The target is the response regulator YesN from Lebetimonas, part of a two-component system; the binder is an 83-residue minibinder.

Target sequence: MQELKQLNVLFVEDDELVRDAFTLLVENLFKNFYTAKDSYEALEIYKKHNIDLVITDIKMPKLSGLDLASIIKKENKEQIILVITAFSDMDYMKKAIDIGIDGYLTKPVFKESLFKTLKKFANIIIERKKSQEYLIILKNLIEEKNYPVCISKNNQIIISNQIFKNIFSEIDNLEEFEEKYNIEFDFSKEKTETISNKKFLIKAAPFSDSYYKIEFKEADVL
Starting binder, the first parent: GPEVSIKQLIDIVSFYFGDVFKKAKEQLIDALFKMIEESGEPDEYKVFITFSEFFDLMRKYFTDSSDEQILIYADDIFDMLLN

Everything here about structure or binding is a computed prediction; no assay stands behind it.

Round 1 changes I12→M in the binder's helix 1. What I12→M is predicted to do to binding is leave it about as it is. In the parent, I12 packs against the target's A21, L24 and L25. M12 keeps only A21, and the neighboring binder residue F15 loses its touch on L25. Both side chains are greasy and of similar bulk, which may be why the lost contacts cost so little. The parent stays.

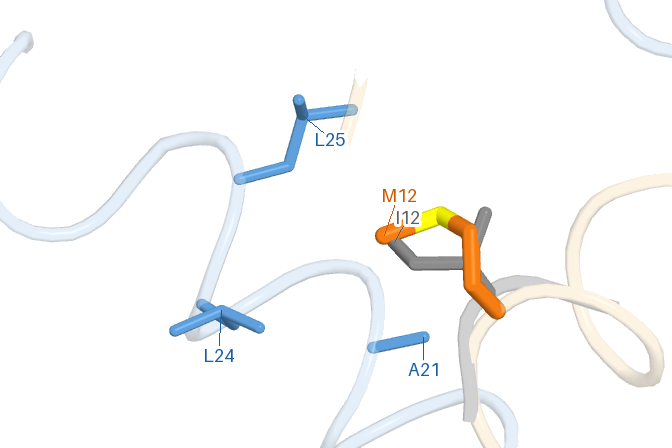
Close-up of I12→M, with the old side chain in gray, the new one in orange and the target's A21, L24 and L25 in blue. These views use one predicted model apiece and draw its polar contacts as dashes; only those that persist from model to model count as bonds in the text.

Round 2 changes F15→I/Y16→L, neighbors on helix 1. The F15→I/Y16→L variant's modelled grip on the target is looser than before. F15 sits among the target's V18, A21, F22, L25, V109 and L114, while Y16 packs against P108, V109 and F110 and shares a backbone-to-backbone hydrogen bond with V109. The variant gets no reliable placement, so its own contacts can't be read. Probably the loss of two aromatic rings hurts, but the pair doesn't say which matters more. The parent stays.

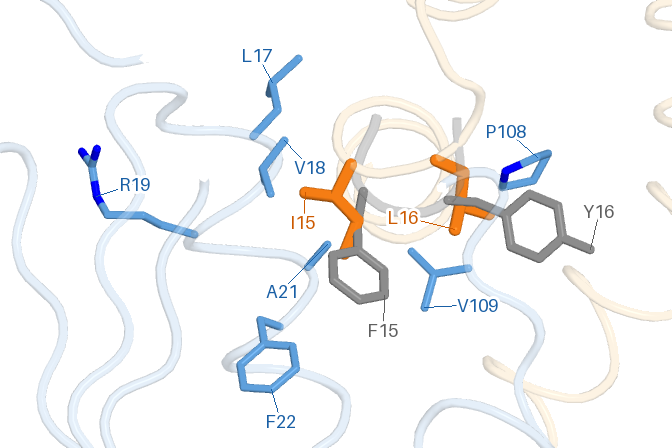
Close-up of F15→I/Y16→L, laid onto the earlier design's pose, with the target's L17, V18, R19, A21, F22, P108 and V109.

Round 3 changes F17→I/L81→K, one on helix 1 and one on helix 4. Under F17→I/L81→K, predicted affinity for the target goes down. F17 rests on the target's P108, and L81 only grazes L24. The new side chains can't be placed with confidence. Isoleucine gives up the flat ring that met the proline, and lysine brings a charge near a leucine; either could be the cause. The parent stays.

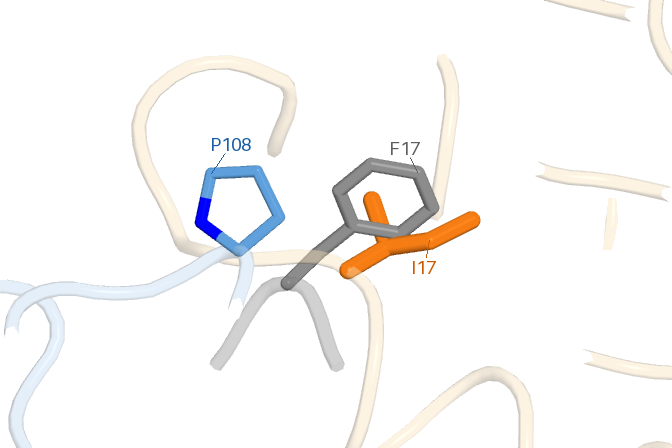
Close-up of F17→I, with the target's P108.

Round 4 changes D11→S on helix 1. Basically, D11→S pushes predicted binding upward. D11 packs against the target's A21 but carries the same negative charge as nearby D20. S11 keeps A21 and drops the charge, so relief from repulsion is the likely reason. It outweighs a small loss next door, where the binder's S14 no longer touches L17. This variant becomes the parent.

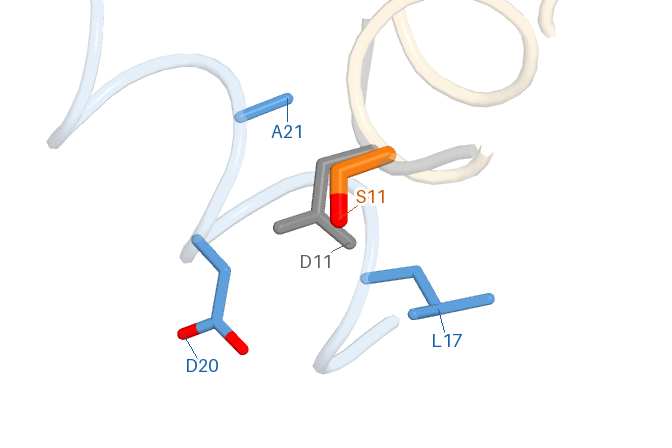
Close-up of D11→S, with the target's L17, D20 and A21.

Round 5 changes Y73→V/D79→Y, both on helix 4. The Y73→V/D79→Y variant, modelled in complex with the target, is seemingly a much weaker binder. Y73 packs against the target's P108 and F110. D79 forms a salt bridge with K111, and its backbone hydrogen-bonds to the same residue. No dependable pose replaces these contacts. Tyrosine can't supply the negative charge that pairs with the lysine, a likely part of the loss, though Y73→V may share the blame. The parent stays.

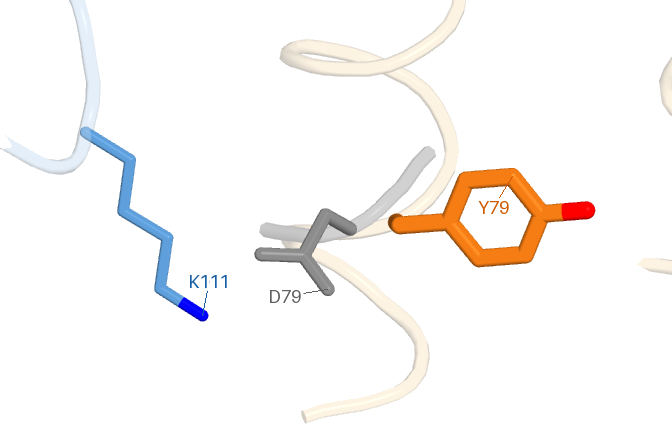
Close-up of D79→Y, laid onto the earlier design's pose, with the target's K111.

Round 6 changes Q8→V, near the start of helix 1. Q8→V was evaluated for its effect on predicted binding to the target, and the call is unfavorable. Q8 packs against the target's L24, and so does V8, while the binder's I12 loses its own contact with L24. That loss is a weak explanation, since I12→M gave up the same contact at no clear cost. The contacts leave this result largely open. The parent stays.

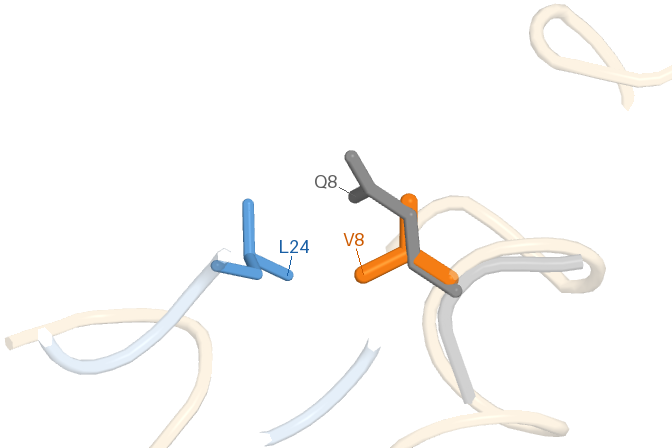
Close-up of Q8→V, with the target's L24.

Round 7 changes S11→D/D43→N, the first on helix 1, the second in a loop. What S11→D/D43→N is predicted to do to binding is weaken it greatly. S11 packs against the target's A21; D43 has no steady contact with the target. The variant's pose is uncertain. Aspartate at 11 restores a negative charge near the target's D20, which probably hurts, but D43→N isn't tested apart from it. The parent stays.

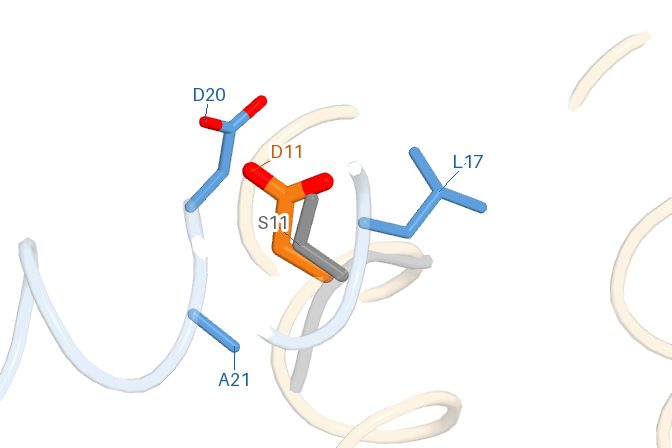
Close-up of S11→D, with the target's L17, D20 and A21.

Round 8 changes D76→W/M80→F, both on helix 4. The D76→W/M80→F variant's modelled grip on the target is far looser than before. D76 packs against the target's F110, and its side chain hydrogen-bonds to the backbone of K111. M80 packs against L25 and K111. Neither replacement settles into a trustworthy position. Tryptophan lacks aspartate's negative charge and is far larger, so a poor fit is plausible, but the two changes can't be separated. The parent stays.

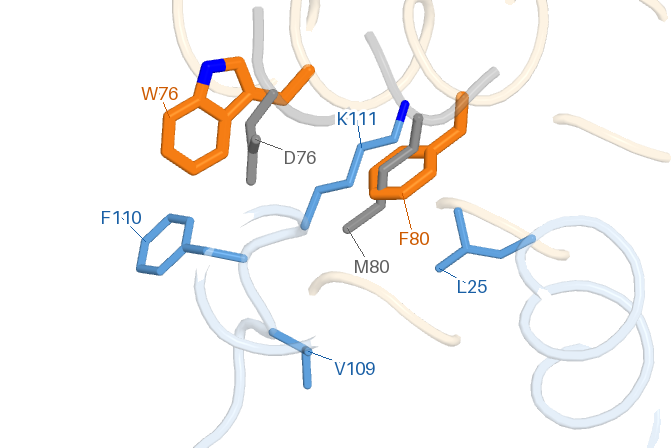
Close-up of D76→W/M80→F, with the target's L25, V109, F110 and K111.

Round 9 changes E26→K on helix 2. Under E26→K, predicted affinity for the target holds about steady. Neither side chain has a steady contact with the target, so even a reversal of charge has little to act on. The parent stays.

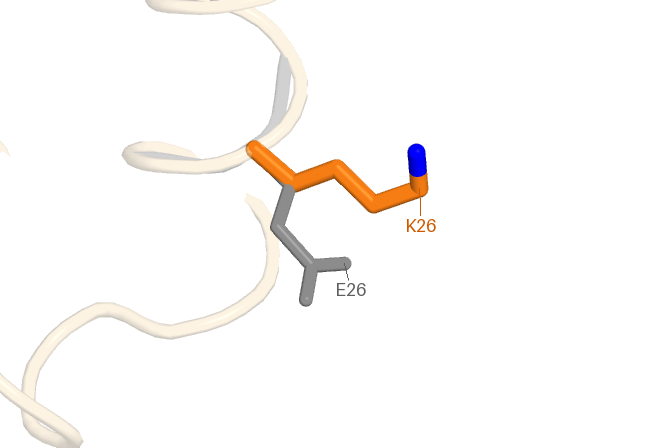
Close-up of E26→K, where no target residue is close enough to be drawn.

Round 10 changes D19→A, in the loop after helix 1. Basically, D19→A pushes predicted binding nowhere much. The starting model showed D19 in salt bridges with the target's K59 and K107, but in the current parent it only brushes A86, and A19 does the same. The charge pairing seems too loose to count for much. The parent stays.

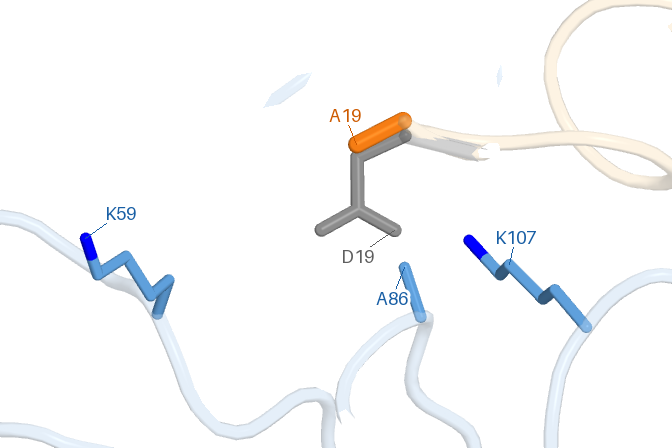
Close-up of D19→A, with the target's K59, A86 and K107.

Round 11 changes F15→D/M80→W, on helices 1 and 4. The F15→D/M80→W variant, modelled in complex with the target, is seemingly a far weaker binder. F15 is surrounded by the target's V18, A21, F22, L25, V109 and L114, and M80 packs against L25 and K111. The variant has no reliable pose. A charged aspartate is a poor match for those greasy neighbors, a likely reason for much of the damage, though M80→W may add to it. The parent stays.

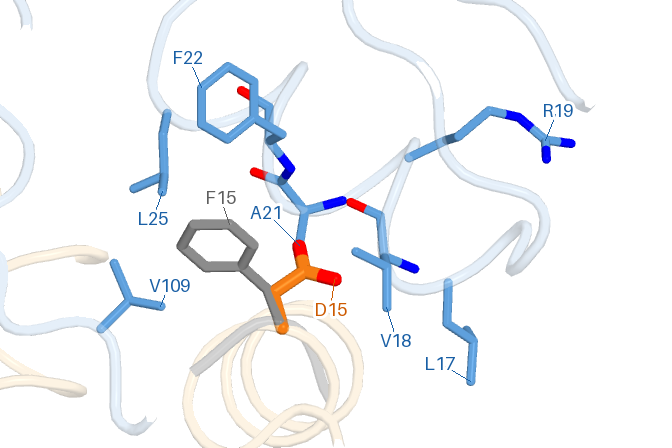
Close-up of F15→D, laid onto the earlier design's pose, with the target's L17, V18, R19, A21, F22, L25 and V109.

Round 12 changes F15→A/Y16→R, both on helix 1. F15→A/Y16→R was evaluated for its effect on predicted binding to the target, and the call is strongly unfavorable. The parent's F15 fills the same greasy site as before, and Y16 covers the target's P108, V109 and F110. The new residues can't be placed with confidence. Alanine is too small to replace the ring, and arginine puts a charge where an aromatic sat; the shares aren't known. The parent stays.

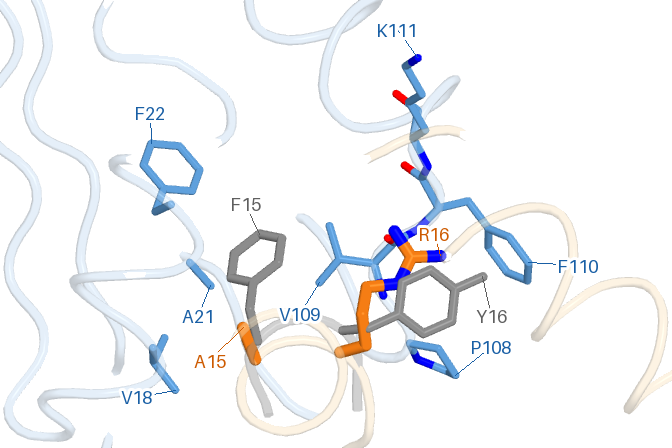
Close-up of F15→A/Y16→R, laid onto the earlier design's pose, with the target's V18, A21, F22, P108, V109, F110 and K111.

Round 13 changes I12→M/K25→S, on helices 1 and 2. What I12→M/K25→S is predicted to do to binding is strengthen it greatly. Yet M12 keeps only A21 of the target's A21, L24 and L25, F15 loses L25, and position 25 has no steady target contact before or after. The contacts don't explain the gain. I12→M alone was about neutral in the earlier D11 parent, but K25→S has no solo test, so the credit stays undivided. This variant becomes the parent.

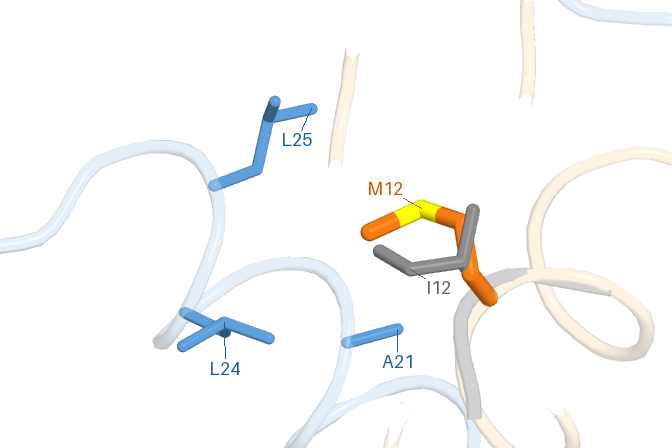
Close-up of I12→M, with the target's A21, L24 and L25.

Round 14 changes S11→D/D76→Q, on helices 1 and 4. The S11→D/D76→Q variant's modelled grip on the target is far looser than before. S11 now packs against the target's L17 and A21; D76 packs against F110 and K111, with a side-chain hydrogen bond to K111's backbone. The variant's pose is unclear. Again an acid returns near the target's D20, and glutamine removes the negative charge at 76. Either may contribute. The parent stays.

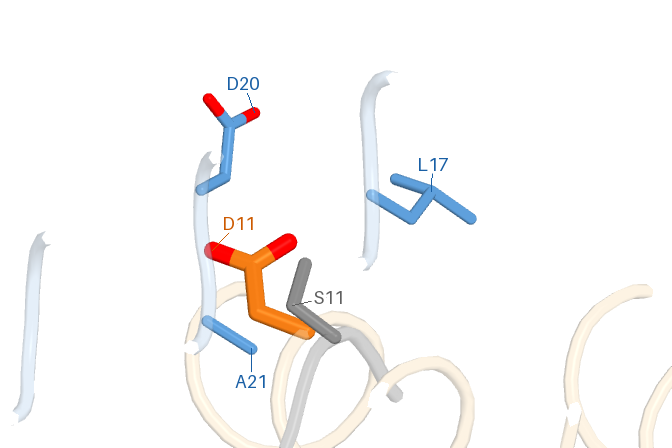
Close-up of S11→D, with the target's L17, D20 and A21.

Round 15 changes S11→M/S65→L, on helix 1 and in a loop. Under S11→M/S65→L, predicted affinity for the target goes up. S11 touches the target's L17 and A21; M11 trades L17 for D20 and L24 and keeps A21. Position 65 has no steady target contact either way, while the binder's I72 gains F110. The longer, greasy methionine plausibly helps, but S65→L could also contribute. This variant becomes the parent.

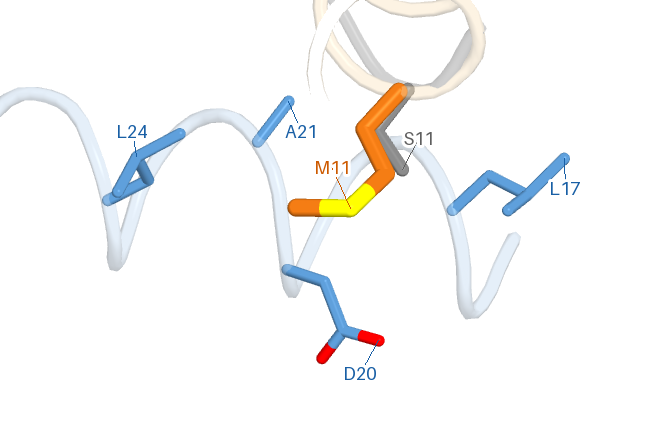
Close-up of S11→M, with the target's L17, D20, A21 and L24.

Round 16 changes D19→R/Y73→I, in the loop and on helix 4. Basically, D19→R/Y73→I pushes predicted binding sharply downward. R19 only grazes the target's K59, A86 and F87. Y73 packs against P108 and F110, whereas I73 merely skims F110, and the binder's I72 loses F110 too. The missing tyrosine ring is a likely cause, though arginine's positive charge near K59 may not help. The parent stays.

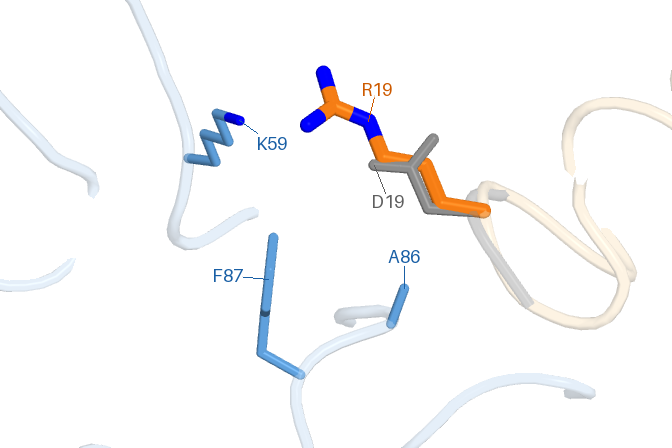
Close-up of D19→R, with the target's K59, A86 and F87.

Round 17 changes K34→E on helix 2. The K34→E variant, modelled in complex with the target, is seemingly little different as a binder. Neither residue makes steady contact with the target, which fits the flat result. The parent stays.

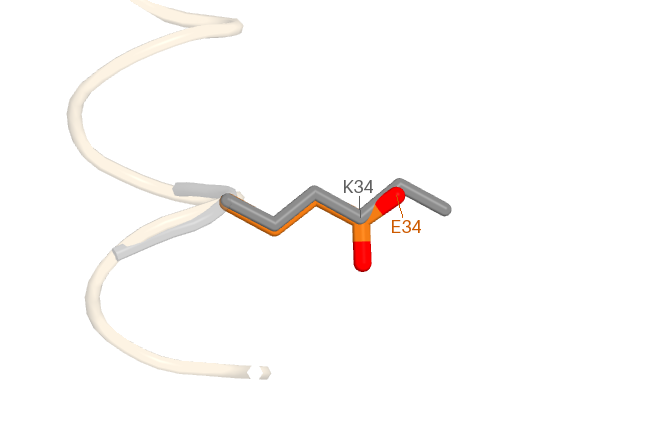
Close-up of K34→E, where no target residue is close enough to be drawn.

The best design overall is therefore the round 15 variant, which carries D11→M, I12→M, K25→S and S65→L relative to the start and is predicted to bind far better than it.

Final binder: GPEVSIKQLIMMVSFYFGDVFKKASEQLIDALFKMIEESGEPDEYKVFITFSEFFDLMRKYFTDLSDEQILIYADDIFDMLLN

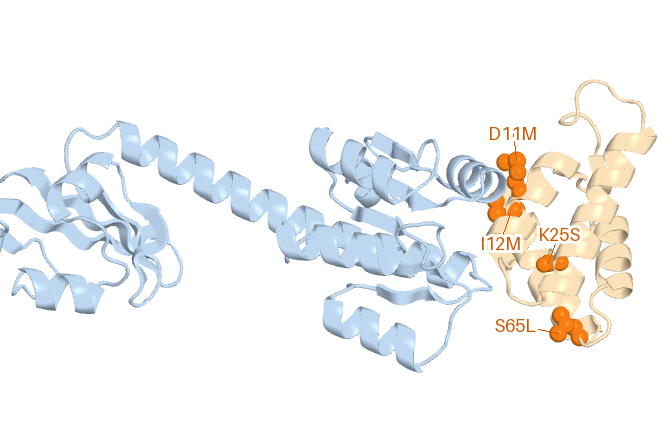
The whole final complex, target in pale blue and binder in pale orange, with the side chains that differ from the start as orange spheres.

What the predictions favor for this target is a greasy, aromatic face on helix 1 backed by helix 4. Position 15 wants a large aromatic for the target's V18, F22 and L114; isoleucine, alanine and aspartate all came out worse, though always with a second change. Phenylalanine at 17 and tyrosines at 16 and 73 suit the patch around P108 and F110, with the same caution about paired changes. Position 11, beside the target's D20, should avoid a negative charge: serine alone improved on aspartate, and methionine did well alongside S65→L. Position 12 accepts isoleucine or methionine, and glutamine is preferred to valine at 8. On helix 4, keeping D76 and D79 near the target's K111 and methionine at 80 looks safest, since every replacement tried there fell far behind, again only in pairs. D19 can become alanine at little cost. Away from the interface, charge swaps at 26 and 34 barely register, but the unexplained gain with K25→S is a reminder that contacts don't tell the whole story.